# Side-chain replacements in an antibody Fv modelled against a DUF3775 protein

The target was a DUF3775 domain-containing protein from Tateyamaria.

Target sequence: MELEIERAVVAQVVLMGRELERAEAELRGLIDRLDTDEQAELIAIMWVGRGAFEPDDWNEALHTAESEATTPCADYLLGTPHFTDHLEAGMEALGLPLGDDEDALLR

Starting Fv, with heavy (HC) and light (LC) chains each numbered sequentially: VH: QVQLQQSGAEVKKPGSSVKVSCKASGGTLSYYVISWVRQAPGQGLEWMGGINTFLGETNYAQKFQGRVTITADESTSTAYMELSSLRSEDTAVYYCAQGGPMAFYFEYWGKGTLVTVSS VL: SYVLTQPPSASGTPGQRVAISCSGSNSNKRDLLAHWYQQLPGAAPKLLIYSNNQRPSGVPDRFSGSNSGTSASLAISRLQSEDEADYYCAAWDRDSVTIVFGGGTKVTVL

The predicted pose of the binder on its target:
């Protein structure tokens, strides 16, 4: 499975999303600078993680995120309760767990 | 363009229930969020709750928790709002409103259903 | 719970600019992502501005929105008689997973 978005970037979104009181503006800037393909992948990963799509339905999840993008990606993600847990669960379900990437950022 | 067709006006007695329907037509999307917003005479808009058929989630304003049930029938593109234990202050126009699966706002509104509660 | 506060009324003469504030609860301190609805007399609400400053197709450019921290503002420039309506701000409250409306502002065109 290959993503356009870097795993390290997803890990950074997760870590910053757990510190929103301090990191919200920086996180929004990070997400806003991603291209539209990467933004759609973030949303689809979150949907897989929260159980809206099975991992095997990745292409449908991605297509839906691309076609239904009516709210800015940062606003949608940050407006979703538990979005960081969903992103972690989604990456794990896709066979791309974030443990090492998160550990690298915390050093 | 989505069009929202609501069921007709109702007159109800206190203590009874009302079920208002909202049929969506037009557009190509099978995923949607339907909310119910009411407006008492001379008053502002009040969100009651909504259903996200894409995520399979239903949320209610705390004020209505336990009295309101919102459901959807995807095969007919129809949402329902049932409000129980009616009282006179439930007299209002009840709107359904629709947003896209990722929207936190409502692009389309029904014309409203007047529900009058009187003894 | 999250509360949005609007002035109950605003007025102007044709051609003037009218601004309507929408203030989120002071205890919340979260950035406001506001949406605005216009309700003409006897009509259903209509989406006017979404995501603070975005205009749907068909909404005149004399309607604009902005935000600063926990507050948002709707501005009506070049006020016209058909702008006489009630205006509501709304926002998503991610903590309670609910939509919140402001109390509404009645705009009168003098």
């Amino acid at each position: 499975m290959e993503l356009e978005i870097e795993r390290a970037v997803v890990a950074q979104v997760v870590l910053m999303g757990r510190e929103l009181e301090r990191a919200e503006a920086e996180l929004r800037g990070l997400i806003d600078r991603l291209d539209t393909d990467e933004q759609a992948e973030l949303i689809a990963i979150m949907w897989v993680g929260r159980g809206a799509f099975e991992p095997d339905d990745w292409n449908e999840a991605l297509h839906t995120a691309e076609s239904e993008a009516t709210t800015p990606c940062a606003d949608y993600l940050l407006g979703t309760p538990h979005f960081t847990d969903h992103l972690e669960a989604g990456m794990e379900a896709l066979g791309l767990p974030l443990g090492d990437d998160e550990d690298a950022l915390l050093r | 363009q989505v069009q929202l067709q609501q069921s007709g006006a109702e007159v109800k007695k206190p203590g009874s229930s009302v079920k208002v329907s909202c049929k969506a037509s037009g557009g190509t999307l099978s995923y949607y969020v339907i909310s119910w917003v009411r407006q008492a005479p001379g008053q502002g808009l009040e969100w009651m709750g909504g259903i996200n058929t894409f995520l399979g989630e239903t949320n209610y304003a705390q004020k209505f928790q336990g009295r309101v049930t919102i459901t959807a029938d995807e095969s007919t593109s129809t949402a329902y709002m049932e409000l129980s234990s009616l009282r006179s202050e439930d007299t209002a126009v009840y709107y359904c409103a629709q947003g896209g699966p990722m929207a936190f706002y409502f692009e389309y509104w029904g014309k409203g259903t007047l529900v009058t509660v009187s003894s | 719970s999250y509360v949005l506060t609007q002035p109950p009324s605003a007025s102007g003469t044709p051609g003037q600019r009218v601004a309507i504030s929408c203030s989120g609860s002071n205890s919340n301190k979260r950035d406001l992502l506001a949406h605005w609805y216009q309700q003409l007399p006897g009509a259903a609400p209509k989406l006017l501005i979404y995501s603070n400053n975005q205009r749907p197709s068909g909404v005149p450019d004399r309607f604009s929105g902005s935000n600063s921290g926990t507050s948002a503002s709707l501005a009506i420039s070049r006020l016209q008689s058909e702008d006489e309506a009630d205006y509501y701000c709304a926002a998503w409250d991610r903590d309670s997973v609910t939509i919140v409306f402001g109390g509404g502002t009645k705009v009168t065109v003098l």

All structures and binding outcomes reported here come from computational prediction, and none was measured.

## Heavy-chain loops

The first mutant was HC Y31N+M102F+F104T. In the starting design, HC Y31 hydrogen-bonded to target E60 and lay against T64. HC M102 sat among target I43, W47, E68, A69 and Y76, with a backbone hydrogen bond to T71, while HC F104 rested on target Y76 and G79. Modelling this mutant suggested much poorer binding. It could not be placed reliably on the target, so the loss could not be traced to any one replacement.

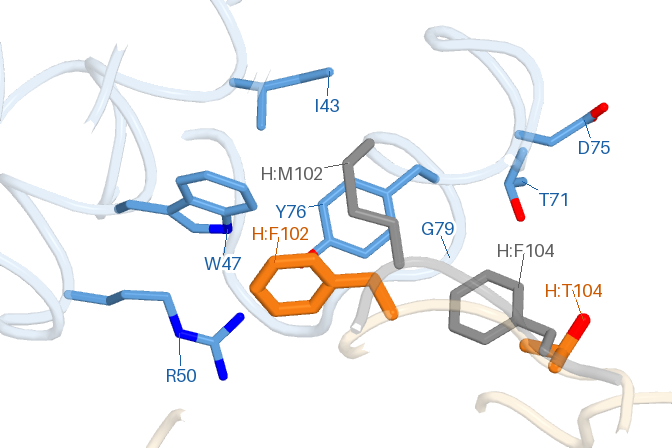
HC M102F+F104T overlaid on the earlier pose near target I43, W47, T71 and Y76, with old side chains gray, new ones orange and target residues blue. Each close-up shows one of several predicted models, with close polar atoms joined by dashes; the text goes by what most predictions agree on, which may be fewer bonds.

HC L55F replaced a CDR-H2 leucine that lay against target R50. Next to the starting design, this mutant was predicted to bind better. The phenylalanine kept R50 and also reached target W47 and A52, probably because a broad ring covers more of this patch. Elsewhere, LC V97 met target P81, while hydrogen bonds from HC Y31 to target E60 and from LC R94 to the target L78 backbone disappeared. The mutant became the parent sequence, the best design so far and the basis for further replacements.

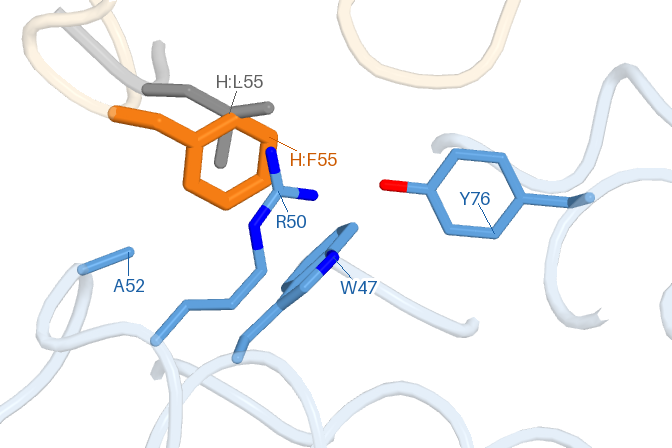
HC L55F with target W47, R50, A52 and Y76.

The binder was next changed by HC N52T+P101V. HC N52 had no persistent target contact, and HC P101, in CDR-H3, touched target E68. Predicted binding was enhanced. HC T52 still made no lasting contact, but HC V101 reached target W47 as well as E68, and HC Y31 regained its bond to target E60. The branched valine may have added useful nonpolar contact with the tryptophan, although its effect was not separated from that of N52T. Both replacements were carried forward.

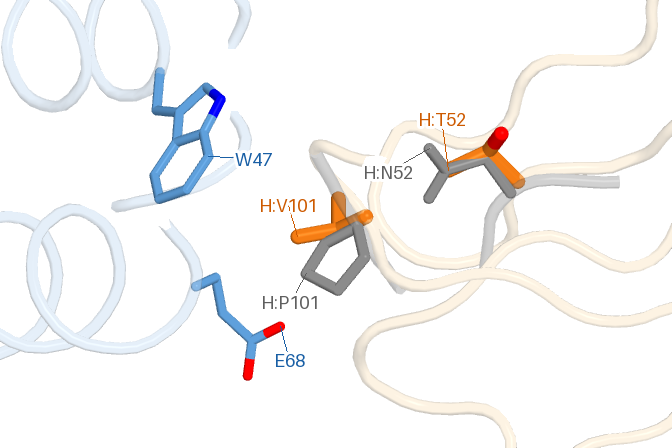
HC N52T+P101V with target W47 and E68.

HC F104E exchanged the CDR-H3 ring that now lay on target T71, Y76 and G79 for a carboxylate. In the prediction, it appeared to impair binding severely. The glutamate only grazed target T71, D75 and Y76, and HC F55 lost its contacts with target W47 and R50. Removing a hydrophobic surface and putting a negative charge near target D75 probably both contributed. The parent sequence was retained.

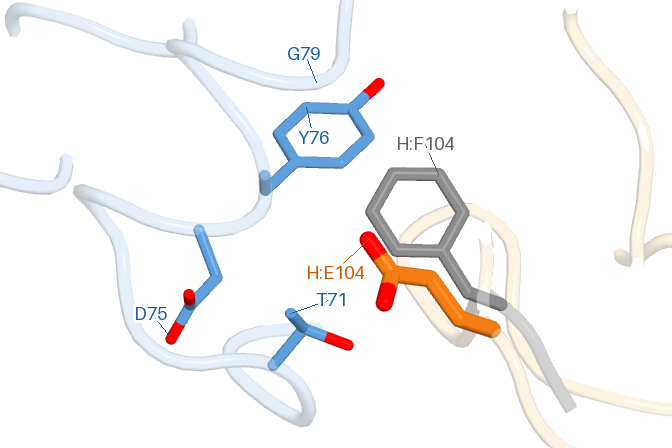
HC F104E with target T71, D75, Y76 and G79.

## Charged contacts and the CDR3 loops

HC M102H + LC R94F altered both CDR3 loops. HC M102 occupied its site among target I43, W47, E68, A69 and Y76. LC R94 formed a salt bridge with target E24 and touched G79, despite lying near the like-charged target R28. With these replacements in place, the binder was expected to bind far worse. No dependable pose emerged, and the mutant was dropped. A rigid, polar histidine might fit poorly where a flexible methionine had sat, and phenylalanine cannot form a salt bridge, but the two effects were not distinguished.

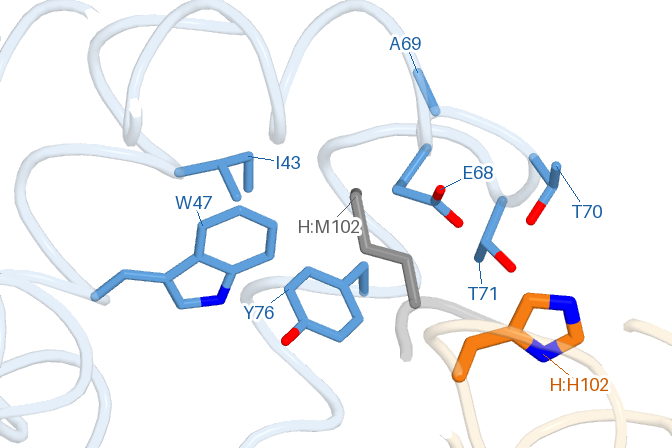
HC M102H overlaid on the earlier pose, with target I43, W47, E68, A69, T71 and Y76.

HC Y31R replaced the CDR-H1 tyrosine that hydrogen-bonded to target E60 and lay against T64. Modelling suggested essentially unchanged binding. The arginine formed a salt bridge with target E60 and a hydrogen bond to T64, apparently trading one set of contacts for another of similar value. The parent sequence stayed as it was.

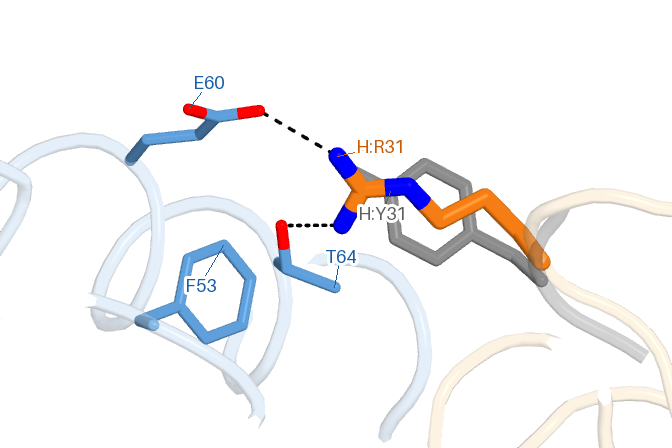
HC Y31R with target F53, E60 and T64.

In HC E57Q+A103G, the glutamate being replaced formed a salt bridge with target R50, and the alanine only brushed target T70 and T71. Next to the parent sequence, this mutant was predicted to bind far worse, and it was discarded. The model gave no trustworthy placement. Loss of the charge pair was one possible cause, and extra CDR-H3 flexibility from the glycine was another.

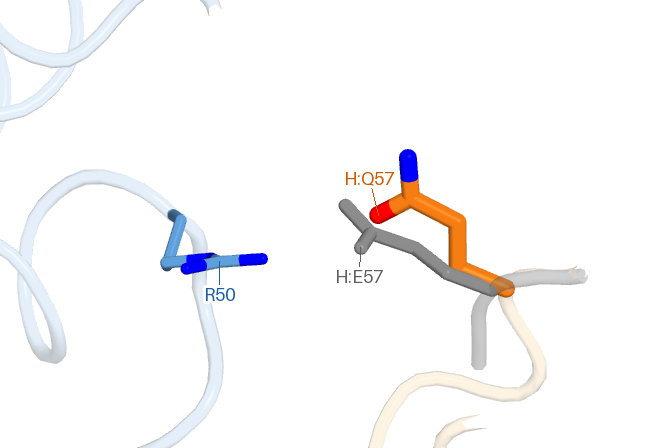
HC E57Q overlaid on the earlier pose, with target R50.

The binder was then changed by HC Y31R+Y105F + LC T98A. HC Y31 contacted target E60 and T64, HC Y105 hydrogen-bonded to target T70, and LC T98 had no regular contact with the target. The computed result was better binding. HC F105 rested against target T70, but neither HC R31 nor LC A98 engaged the target consistently. These contacts did not explain the gain, and Y31R alone had been neutral. All three replacements entered the parent sequence.

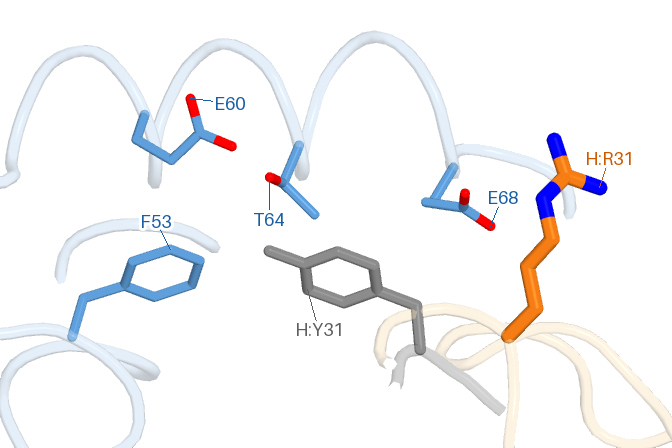
HC Y31R with target F53, E60, T64 and E68.

## Light-chain contacts and the region around target T70

LC Y50Q+R94L replaced a framework tyrosine that skimmed target T70 and the arginine that paired with target E24 and touched G79. The pair appeared to impair predicted binding greatly and was not kept. LC Q50 remained in marginal contact with target T70, while LC L94 lay against target P81 and offered E24 no charge. The lost salt bridge was the more evident explanation, though a framework effect could not be excluded.

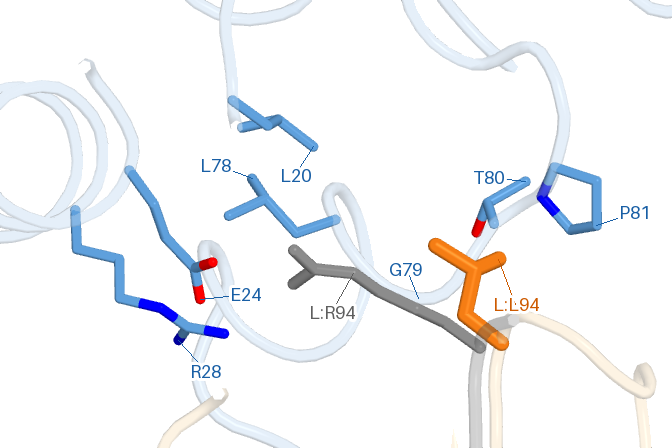
LC R94L with target E24, R28, L78, G79 and P81.

LC L33K put a positive charge in place of a CDR-L1 leucine that lay against target D75. With the lysine in place, the binder was expected to bind far worse, and the parent sequence was kept. The lysine touched target D75 without forming a salt bridge. Elsewhere, HC F54 lost contact with target W47 and A52, and HC F104 with target T71. The lysine may have disturbed the wider fit, showing that a nearby acid does not guarantee a useful charge pair.

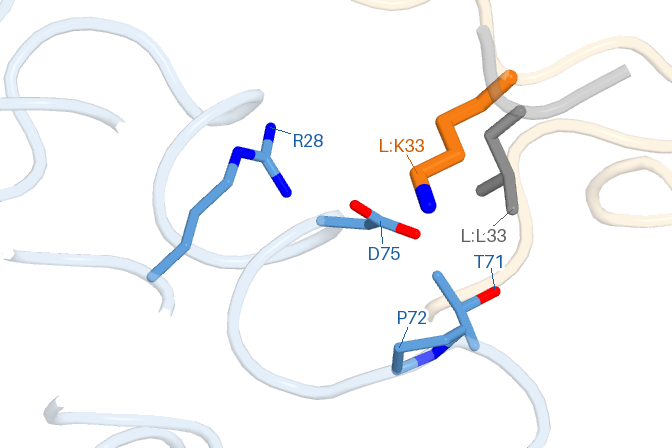
LC L33K with target R28, T71, P72 and D75.

HC F105Y restored the hydroxyl to the ring resting on target T70. Modelling suggested about the same binding, and the reversion was not adopted. The tyrosine made only glancing contact with target T70 and T71. Either aromatic residue therefore seemed acceptable, and Y105F alone was unlikely to account for the earlier gain.

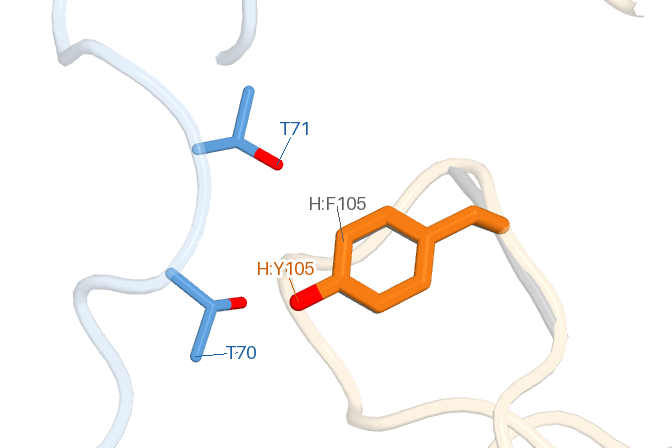
HC F105Y with target T70 and T71.

HC E57D+V101P+F104Y changed the salt-bridge partner of target R50, the valine on target W47 and E68, and the ring on target T71, Y76 and G79. Next to the parent sequence, the mutant was predicted to bind worse and was set aside. HC D57 preserved the salt bridge, but HC P101 touched only target E68. HC Y104 stayed on target T71 and Y76 and gained a hydrogen bond to the Y76 backbone, while losing G79. Reduced contact with target W47 and G79 may have outweighed the new bond.

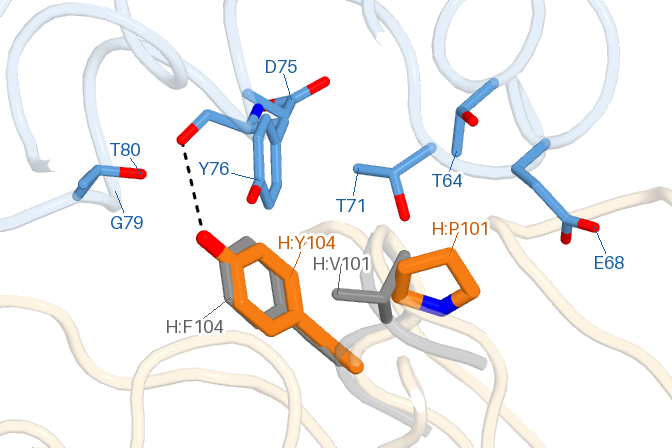
HC V101P+F104Y with target E68, T71, D75, Y76 and G79.

The binder was also changed by HC F105N + LC R30N+R94I. HC F105 lay on target T70, and both LC arginines formed salt bridges with target E24. Predicted binding fell sharply, and the mutant was not carried forward. HC N105 had no sustained contact, LC N30 lay against target E24 and R28, and LC I94 against target G79 and P81. HC F104 also lost target G79. Leaving E24 without its positive partners was a likely cause, although the ring at HC 105 was removed at the same time.

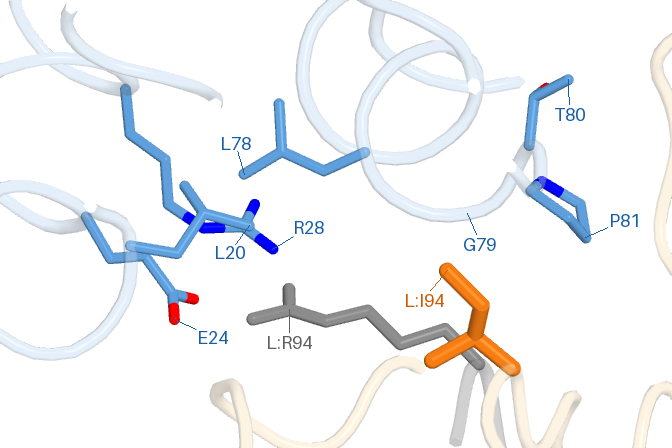
LC R94I with target E24, R28, L78, G79 and P81.

## The region around target A52

HC S30Y enlarged a CDR-H1 serine that had no stable contact with the target. It appeared to have no real effect on predicted binding and was not retained. The tyrosine just reached target A52, and HC R31 came to rest against target T64. These peripheral contacts were presumably too slight to matter.

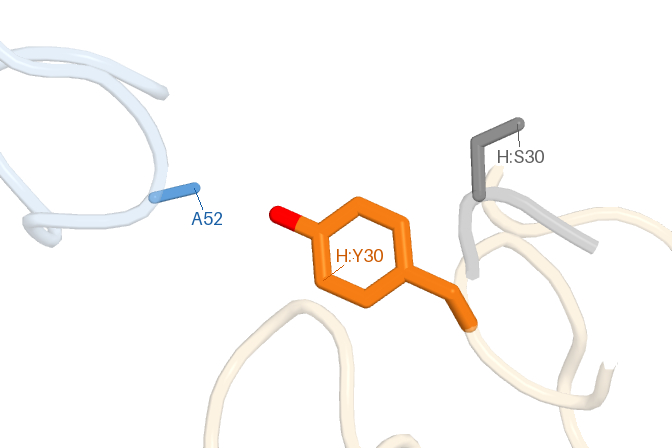
HC S30Y beside target A52, with the earlier binder overlaid on the new pose.

HC F55L+V101P+F105Y returned three positions to their starting residues. HC F55 had covered target W47, R50 and A52, HC V101 target W47 and E68, and HC F105 target T70. With these reversions in place, the binder was expected to bind worse, so the parent sequence stood. HC L55 touched only target A52, HC P101 only target E68, and HC Y105 grazed target T70 and T71. Because F105Y alone had been neutral, the smaller footprints at HC 55 and 101, both of which gave up target W47, were the likelier cause.

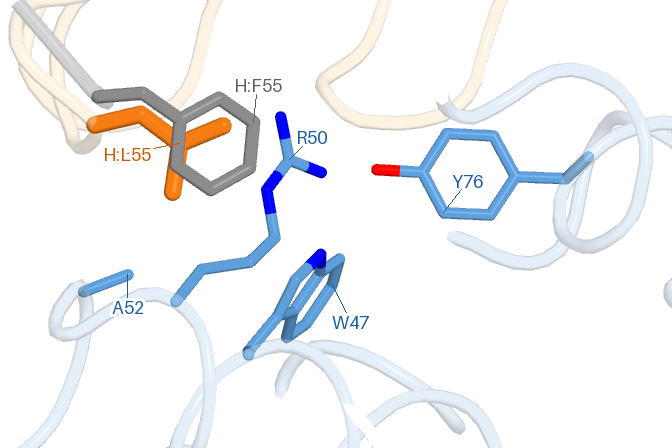
HC F55L with target W47, R50, A52 and Y76.

HC F55M + LC L33T+Y50L replaced the ring on target W47, R50 and A52, the leucine on target D75 and the tyrosine at the edge of target T70. Modelling suggested much poorer binding, and the mutant was dropped. HC M55 kept target R50 and A52, but both it and HC F54 lost W47. LC T33 scarcely reached target D75, and LC L50 made no regular contact. Thinner packing on both chains probably contributed, with no single replacement isolated.

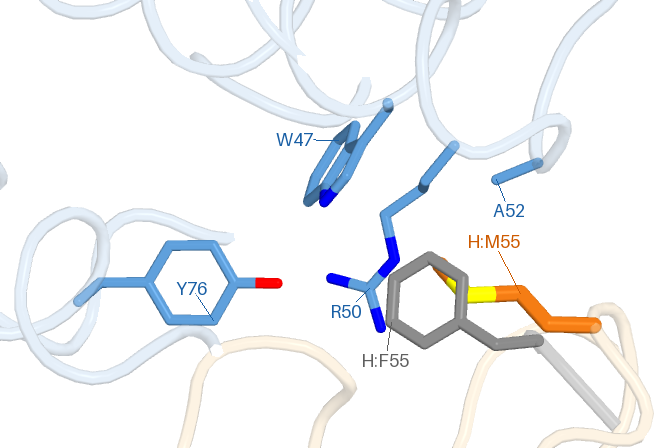
HC F55M with target W47, R50, A52 and Y76.

## The interface as a whole

The best design carried HC Y31R+N52T+L55F+P101V+Y105F + LC T98A. It had a confidently modelled interface and was predicted to bind far better than the starting design.

Final sequence: VH: QVQLQQSGAEVKKPGSSVKVSCKASGGTLSRYVISWVRQAPGQGLEWMGGITTFFGETNYAQKFQGRVTITADESTSTAYMELSSLRSEDTAVYYCAQGGVMAFFFEYWGKGTLVTVSS VL: SYVLTQPPSASGTPGQRVAISCSGSNSNKRDLLAHWYQQLPGAAPKLLIYSNNQRPSGVPDRFSGSNSGTSASLAISRLQSEDEADYYCAAWDRDSVAIVFGGGTKVTVL

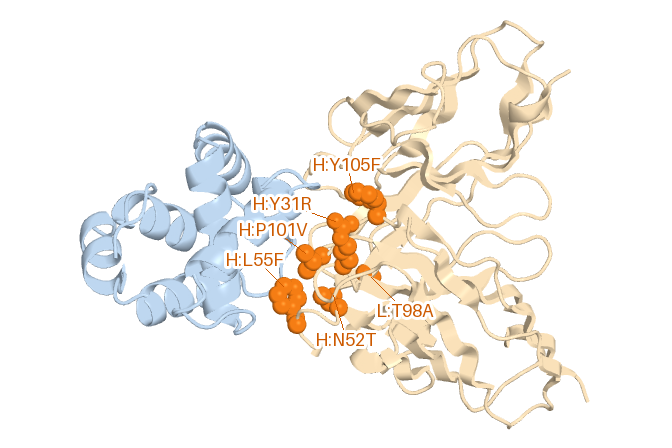
The final complex, with the target pale blue, the binder pale orange and side chains that differ from the start as orange spheres.

The predictions favored nonpolar coverage of target W47, supplied by HC F54, F55, V101 and M102, and a phenylalanine at HC 104 over target T71, Y76 and G79. Single replacements supported phenylalanine over leucine at HC 55, phenylalanine over glutamate at HC 104, and leucine over lysine at LC 33. LC W92 and V97 completed the interface at target G79 and P81, but were never varied.

The favored designs also kept methionine at HC 102, an acid at HC 57 opposite target R50, and arginines at LC 30 and 94 opposite target E24. Evidence for these was less direct, because each was changed only in combination. HC 30 accepted serine or tyrosine, HC 31 tyrosine or arginine, and HC 105 phenylalanine or tyrosine.

The predictions argued against charges at HC 104 and LC 33 and, more tentatively, against rings at HC 102, removing the salt bridges or uncovering target W47. They favored broad hydrophobic contact with the existing charge pairs preserved.